# Designing a minibinder for a FAS1-like dehydratase domain

The target is a FAS1-like dehydratase domain-containing protein from Chloroflexota.

Target sequence: MANGSLITEELRKLIGVTLDTIVFKVEEGAIQRYGQAIGDPNPLYNDPDFARKTKYGRLIAPPGFTGWPVKVGRPTEKLFAFLVKAGAPPRILDGGIEFEFVEPIGAGDVLTATTKIAKVGERETRLGKTMFTTAEVTFVNQKGNVVLRSWATIIQF

Starting binder: TKRIRIEFDPDAPDGELEFEVTISDDDTGDEWEETIVIDKSDLDAPPGEDALVLLVIRPPPFGERYPFFMLVRV

Predicted starting complex, target first:
Amino acid sequence: MANGSLITEELRKLIGVTLDTIVFKVEEGAIQRYGQAIGDPNPLYNDPDFARKTKYGRLIAPPGFTGWPVKVGRPTEKLFAFLVKAGAPPRILDGGIEFEFVEPIGAGDVLTATTKIAKVGERETRLGKTMFTTAEVTFVNQKGNVVLRSWATIIQF
Amino acid sequence: TKRIRIEFDPDAPDGELEFEVTISDDDTGDEWEETIVIDKSDLDAPPGEDALVLLVIRPPPFGERYPFFMLVRV
Repeated sequence: MANGSLITEELRKLIGVTLDTIVFKVEEGAIQRYGQAIGDPNPLYNDPDFARKTKYGRLIAPPGFTGWPVKVGRPTEKLFAFLVKAGAPPRILDGGIEFEFVEPIGAGDVLTATTKIAKVGERETRLGKTMFTTAEVTFVNQKGNVVLRSWATIIQF
Repeated sequence: TKRIRIEFDPDAPDGELEFEVTISDDDTGDEWEETIVIDKSDLDAPPGEDALVLLVIRPPPFGERYPFFMLVRV
């Protein structure tokens, strides 16, 4: 058995297992508020009448929408709590986020987001021995199409 | 399919946040990279707390503005 590993047997058993599934509706007002918060005047995020006339037919979510206002594409808090319960070190930093944009997400969509632990690794950094955990979230819309995948990584030490 | 990757560097010097940003388009093969460095003293949150940071990414191959919120632990 590898002595000094931060990766517990309980955590290893969770790799590839679905941690949770949540369902949420993409609200028009939430898109508008996010567009205002990022300072992006793009009418596809801000003007329903304009957006109705485009090929999209409705407001669409800016990149990163699922990461901040709904926090589903960045499940850092959820993942952290889960990992500490499984014996992971208590100090945390963000490790990053990756998005794969498959289809537009629009106002009125109902998204089912399924989260799993995709990988766990460890290496030496300036923080000492550190653990890197990546959660994968797959977003499926009301039509059954994958619209977005995300990978959120946290760093624990 | 367009991909955006923002990776935090845990080996960044104390007092800094370093992000490696990669944007790619699988259909065109275009790819762009940027390193973004933020001085922690410029953030509104004390050490150990979360701060909301707006990263504005303007990759030349795509000709687009990509403003992206990051919630980071200071």

Every structure and binding outcome here is predicted by computation, not measured.

## 1. Positions 3 and 4

Binder R3 forms salt bridges with target E98 and E100, while I4 pairs its backbone with target F99 and packs on F101. Tighter or looser binding after R to D at position 3 and I to V at position 4?

Prediction: Much looser. No reliable pose emerges. Placing a negative charge beside two glutamates is the likelier cause, though the smaller valine may contribute. The starting design remains the baseline.

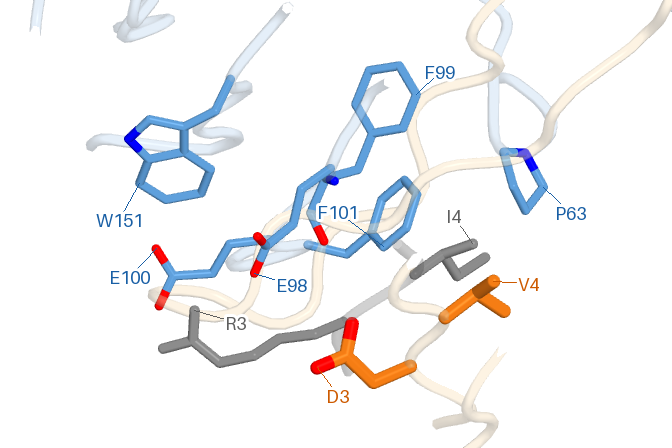
R to D at 3 and I to V at 4, overlaid on the baseline pose near target E98 to F101, with old side chains gray, new ones orange and target residues blue. The close-ups each come from a single predicted structure, whose polar contacts are dashed; the text counts only contacts that most of the models share.

## 2. Positions 69 and 73

Binder F69 rests against target A37, I38 and W68, and binder R73 against target L93. Is this binder improved by F to Y at position 69 and R to K at position 73?

Prediction: It appears not; little changes. Y69 keeps only W68 of those partners but gains a hydrogen bond from its backbone to target R74. K73 still touches L93. Gains and losses may cancel, and the baseline stays.

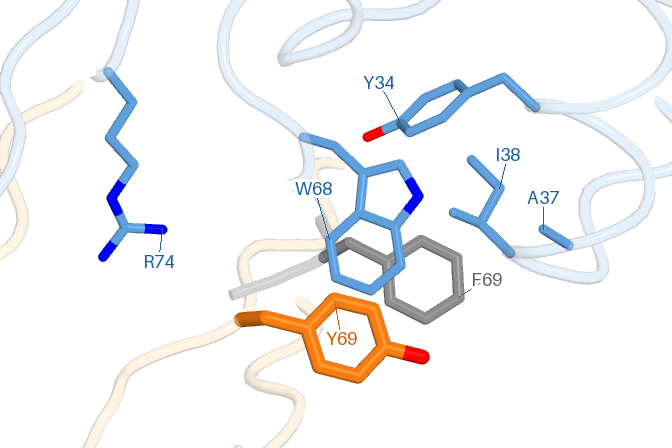
F to Y at 69, with target A37, I38, W68 and R74.

## 3. Positions 13 and 68

Binder P13 only grazes target R126, whereas binder F68 packs on target P63, G64 and F99. How would you characterise the impact of P to Y at position 13 and F to V at position 68?

Prediction: The bound state is destabilised. V68 makes no lasting contact, probably being too short. Y13 merely brushes target R126 and L127, and binder D11 and A12 each lose a contact with R126. Either change could be responsible.

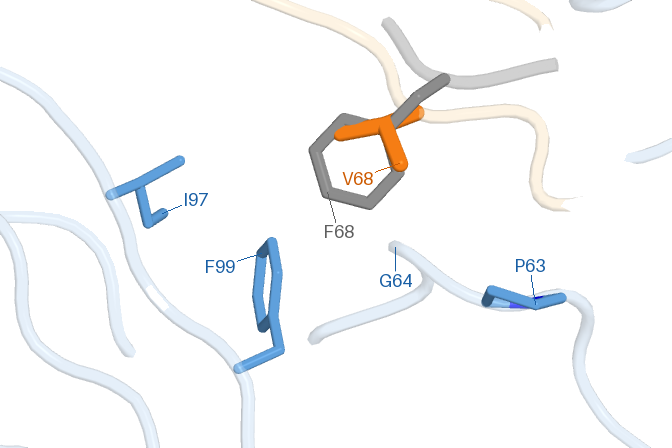
F to V at 68, with target P63, G64, I97 and F99.

## 4. Positions 4 and 6

Binder I4 and I6 pair their backbones with target F99 and I97, and pack on target F101 and I97, respectively. What follows from I to F at position 4 and I to V at position 6?

Prediction: Improvement. Both residues keep those contacts. Binder K2 and Y66 now also pack on target F101, and binder D26 no longer sits near the like-charged target E100, although binder F68 loses target F99. A larger ring may fill this aromatic patch better, but neither change is tested alone. This variant becomes the baseline.

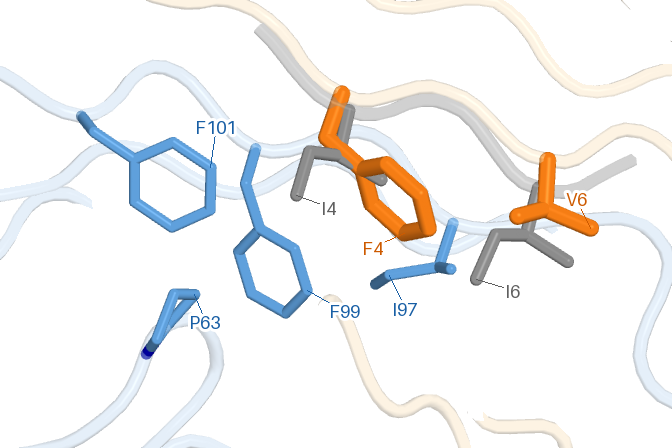
I to F at 4 and I to V at 6, with target I97, F99 and F101.

## 5. Positions 2 and 3

Binder K2 packs on target F101 and pairs with its backbone; binder R3 forms a salt bridge with target E100. Tighter or looser after K to R at position 2 and R to L at position 3?

Prediction: Far looser, with no dependable pose. Arginine preserves the charge at position 2, so suspicion falls on leucine, which cannot complement E100.

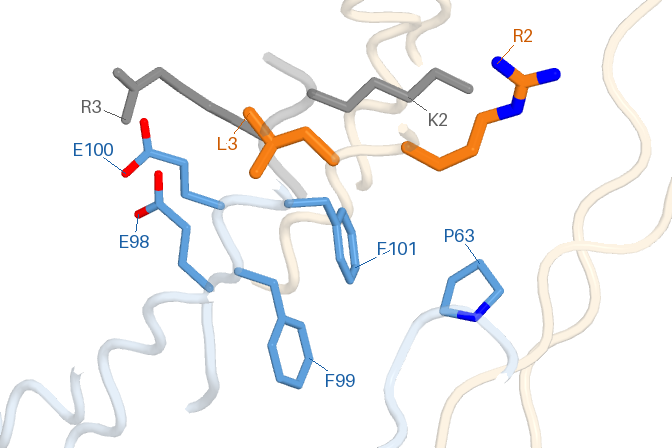
K to R at 2 and R to L at 3, with target E98 to F101.

## 6. Positions 1 and 5

Binder T1 touches target E100, and binder R5 lies against target E98 in a salt bridge. Is the binder improved by T to Q at position 1 and R to L at position 5?

Prediction: It appears not; binding worsens sharply. The binder cannot be placed with confidence. Losing the charge that partners E98 is a plausible cause, though the glutamine cannot be excluded.

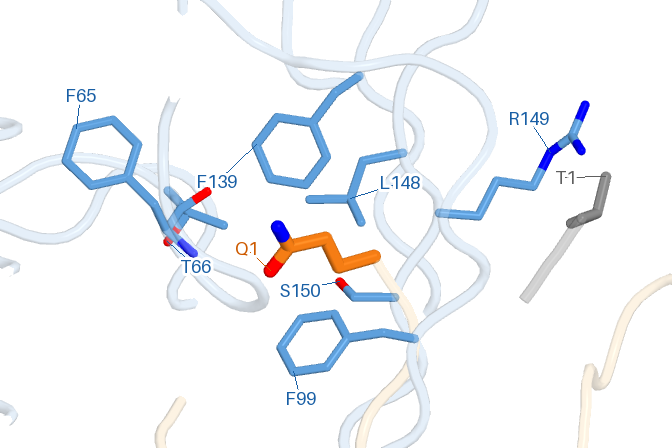
T to Q at 1, overlaid on the baseline pose, with target residues including F65, F99 and R149.

## 7. Positions 2 and 4

Binder K2 and F4 both pack on target F101 and bond to the target backbone. How is the bound state affected by K to L at position 2 and F to Y at position 4?

Prediction: It is destabilised. The backbone bonds survive and Y4 still meets F101, but L2 no longer packs there. The lost lysine or a hydroxyl in a nonpolar patch could explain the result.

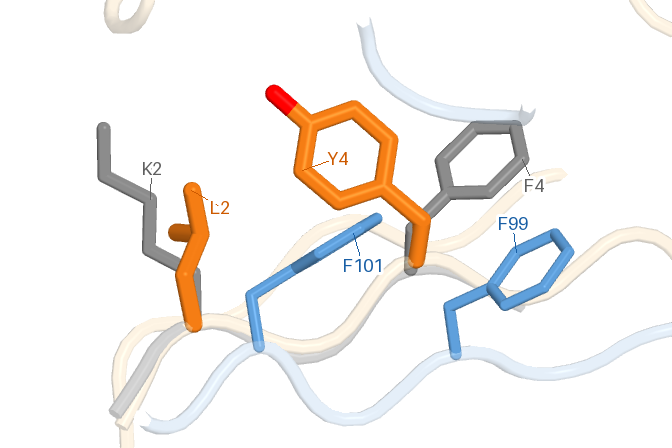
K to L at 2 and F to Y at 4, with target F99 and F101.

## 8. Positions 5 and 12

Binder R5 pairs with target E98, and the backbone of binder A12 hydrogen-bonds to target R126. What verdict describes R to M at position 5 with A to W at position 12?

Prediction: Decline, and a steep one. No credible pose is found. Methionine offers length without the charge E98 presumably needs, and tryptophan may also crowd the loop.

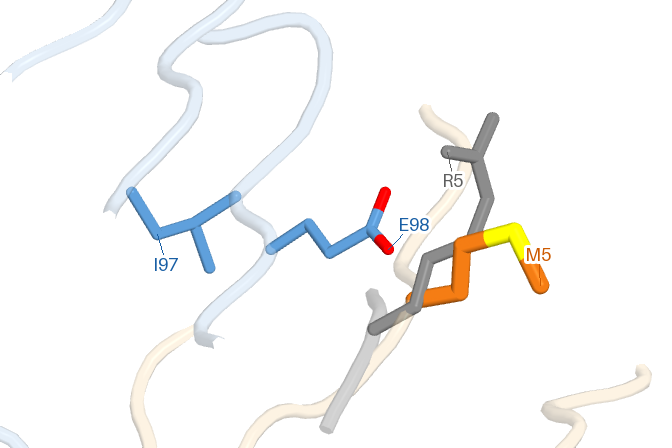
R to M at 5, overlaid on the baseline pose, with target I97 and E98.

## 9. Positions 2 and 70

Binder K2 lies on target F101, and binder M70 on target D94. Tighter or looser after K to L at position 2 and M to F at position 70?

Prediction: Looser. L2 keeps its F101 contacts, and F70 touches target D94 and G96. However, binder F4 loses target F101 and binder F69 loses target I38. The new side chains may unsettle packing elsewhere.

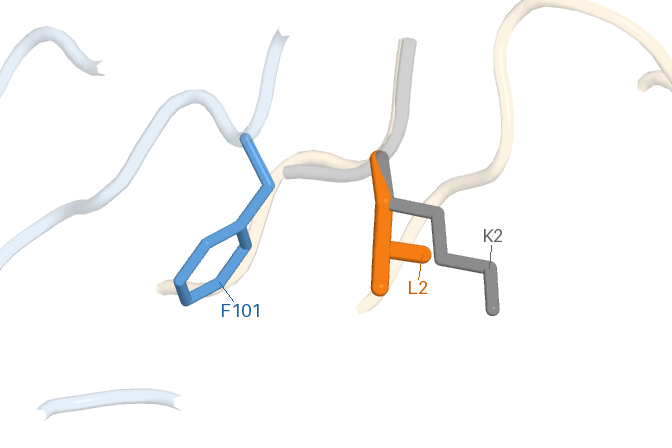
K to L at 2, with target F101.

## 10. Positions 4 and 69

Binder F4 packs on target F101, while binder F69 now contacts target I38, W68 and K71. Is the binder improved by F to L at positions 4 and 69?

Prediction: It appears not; binding worsens. L4 retains its backbone bond but loses F101, and L69 only skims target R74 and D94. Leucine seems to replace neither ring's packing, though which loss matters is unresolved.

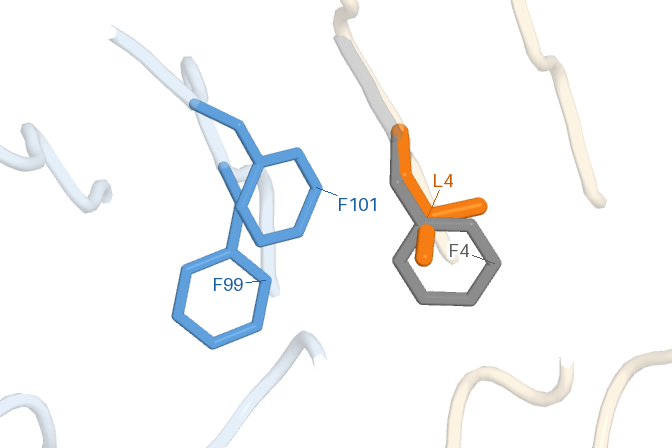
F to L at 4, with target F99 and F101.

## 11. Positions 5 and 72

Binder R5 forms its salt bridge with target E98, while binder V72 scarcely reaches target L93. How would you characterise the impact of R to L at position 5 and V to W at position 72?

Prediction: The bound state is greatly destabilised. No trustworthy pose remains. Leucine at position 5 has now given this result with two different companion changes, which points toward the missing arginine.

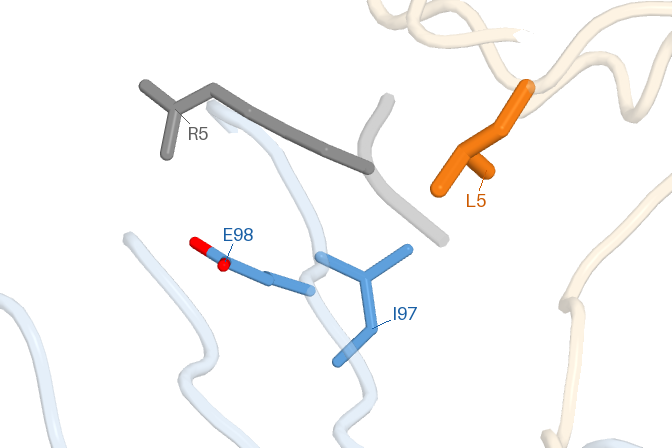
R to L at 5, overlaid on the baseline pose, with target I97 and E98.

## 12. Positions 10 and 11

Binder P10 packs on target T125, L127 and F132. Binder D11 forms a salt bridge with target R123 and contacts T125 and R126. What follows from P to E at position 10 and D to L at position 11?

Prediction: Decline, a large one. The pose shifts: E10 meets target L93, and L11 packs on target T125, L127 and I155 without the salt bridge. Binder F8 also loses its backbone bond to target G95. The loop probably relies on proline's shape, aspartate's charge, or both.

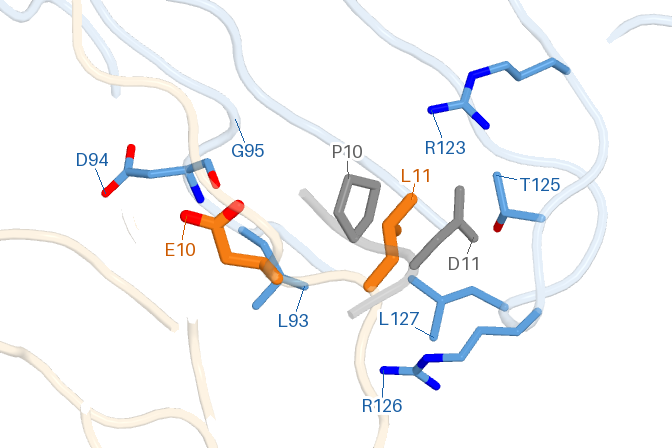
P to E at 10 and D to L at 11, with target L93, R123, T125, R126 and L127.

## 13. Positions 5 and 69

Binder R5 partners target E98, and binder F69 sits against target I38, W68 and K71. Tighter or looser after R to M at position 5 and F to W at position 69?

Prediction: Much looser. The pose is again undetermined, as in every variant lacking R5. That pattern implicates the lost charge, so we learn little about tryptophan.

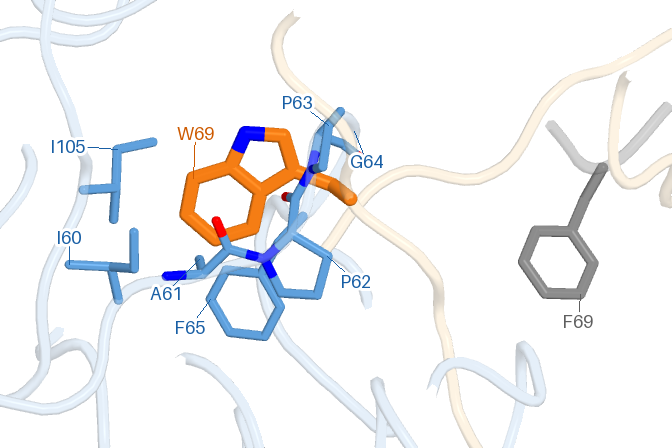
F to W at 69, overlaid on the baseline pose, with target I60 to F65.

## 14. Positions 8 and 69

Binder F8 packs on target G95 and I155 and bonds to the G95 backbone; binder F69 touches target I38, W68 and K71. Is the binder improved by F to E at position 8 and F to Y at position 69?

Prediction: It appears not; binding weakens. E8 keeps only the backbone bond, and Y69 trades its packing for a backbone hydrogen bond to target R74. Since variant 2 tolerates Y69, a charge replacing the nonpolar ring at position 8 is the likelier problem.

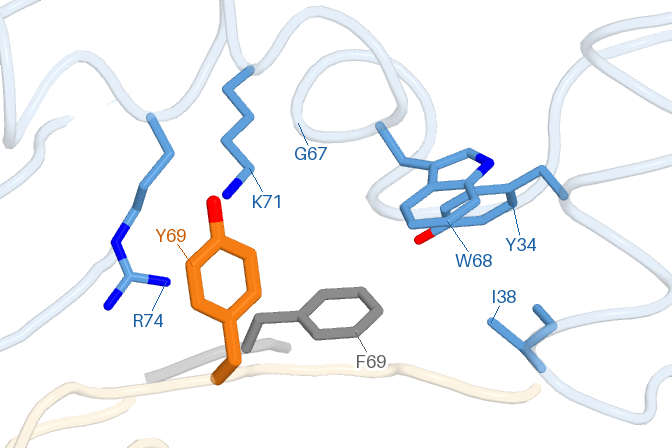
F to Y at 69, with target I38, W68, K71 and R74.

## 15. Positions 2 and 54

Binder K2 contacts target F101, and binder L54 packs on target I38. What happens to the bound state after K to L at position 2 and L to W at position 54?

Prediction: It is destabilised. Both new residues keep their partners, but binder P10 loses target F132 and binder F69 loses target I38. Every L2 variant fares worse, suggesting that lysine helps, although the contacts do not show how.

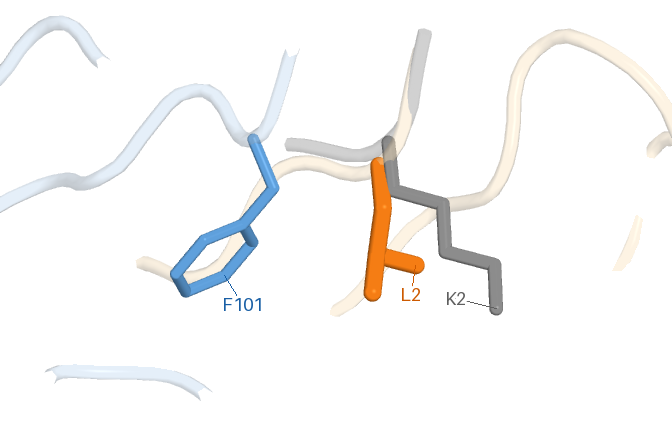
K to L at 2, with target F101.

## 16. Positions 67 and 69

Binder P67 packs on target I38, and binder F69 on target I38, W68 and K71. What verdict describes P to V at position 67 with F to E at position 69?

Prediction: Improvement. V67 keeps I38, while E69 gives up the ring's packing and hydrogen-bonds through its backbone to target R74. Binder E64, F68 and L71 gain packing on target P63, F99 and L93, respectively. Valine may regularise this strand, and glutamate may suit the positive target K71 and R74 nearby, but their contributions cannot be separated. This variant becomes the baseline.

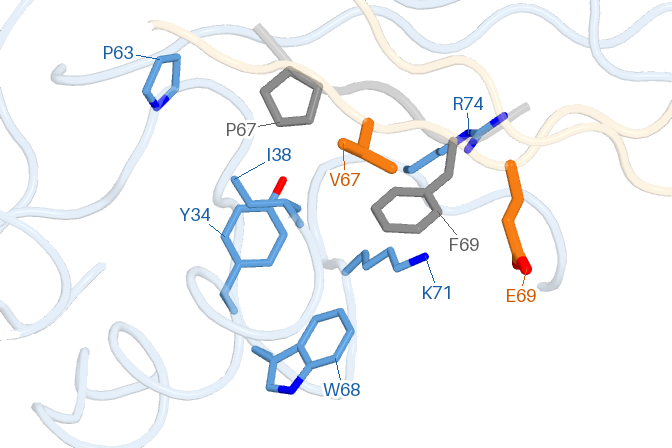
P to V at 67 and F to E at 69, with target I38, W68, K71 and R74.

## 17. Positions 12 and 70

The backbone of binder A12 bonds to target R126, and binder M70 rests on target D94. Tighter or looser after A to Y at position 12 and M to H at position 70?

Prediction: Far looser. Y12 keeps the backbone bond, and H70 adds a hydrogen bond to D94. Yet binder D11, F68 and L71 lose packing on target R126, F99 and I92, respectively. Rings at these positions may disturb their neighbours, though the contacts hardly explain so large a drop.

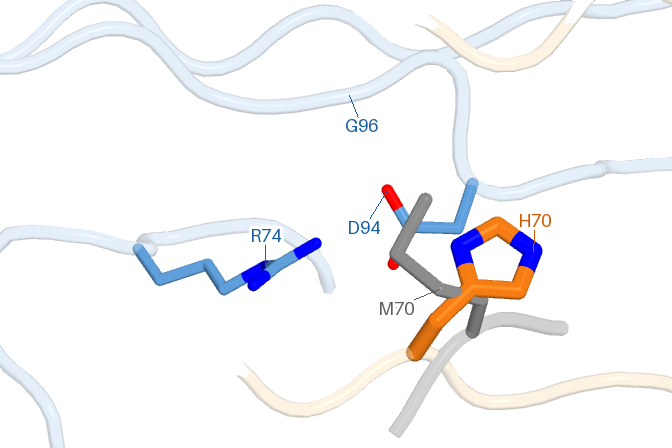
M to H at 70, with target R74, D94 and G96.

## What this target wants from a binder

The best design is variant 16, which carries F4, V6, V67 and E69 and is predicted to bind far better than the starting binder.

Final binder: TKRFRVEFDPDAPDGELEFEVTISDDDTGDEWEETIVIDKSDLDAPPGEDALVLLVIRPPPFGERYVFEMLVRV

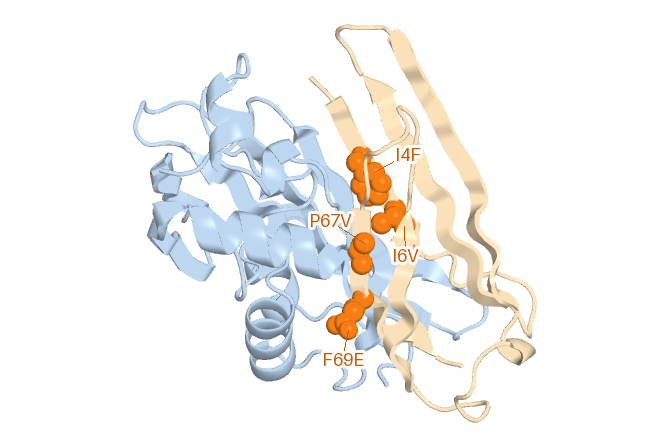
The final complex, with the target pale blue, the binder pale orange and side chains that differ from the start as orange spheres.

The predictions favor a binder strand whose positions 2, 4, 6 and 8 pair with the backbone of target F101, F99, I97 and G95. Along it, they favor lysine at 2, phenylalanine at 4 and 8, and a compact nonpolar residue at 6. Between these, binder R3 and R5 face target E100 and E98. Every variant replacing either arginine loses a reliable pose, though each carries a second change.

In the following loop, the favored binder keeps P10 against target T125 and F132, A12 small, and D11 and D14 paired with target R123 and R126. On the binder's last strand, V67 covers target I38, F68 meets target I97 and F99, M70 touches target D94, and L71 packs on target I92 and L93. Binder position 69 need not be aromatic: glutamate is favored alongside V67.

The predictions argue against removing the binder's charges at 2, 3, 5 or 11, shrinking its rings at 4, 8 or 68, or adding rings at 12 or 70. Because the changes come in pairs, each of these warnings remains an inference.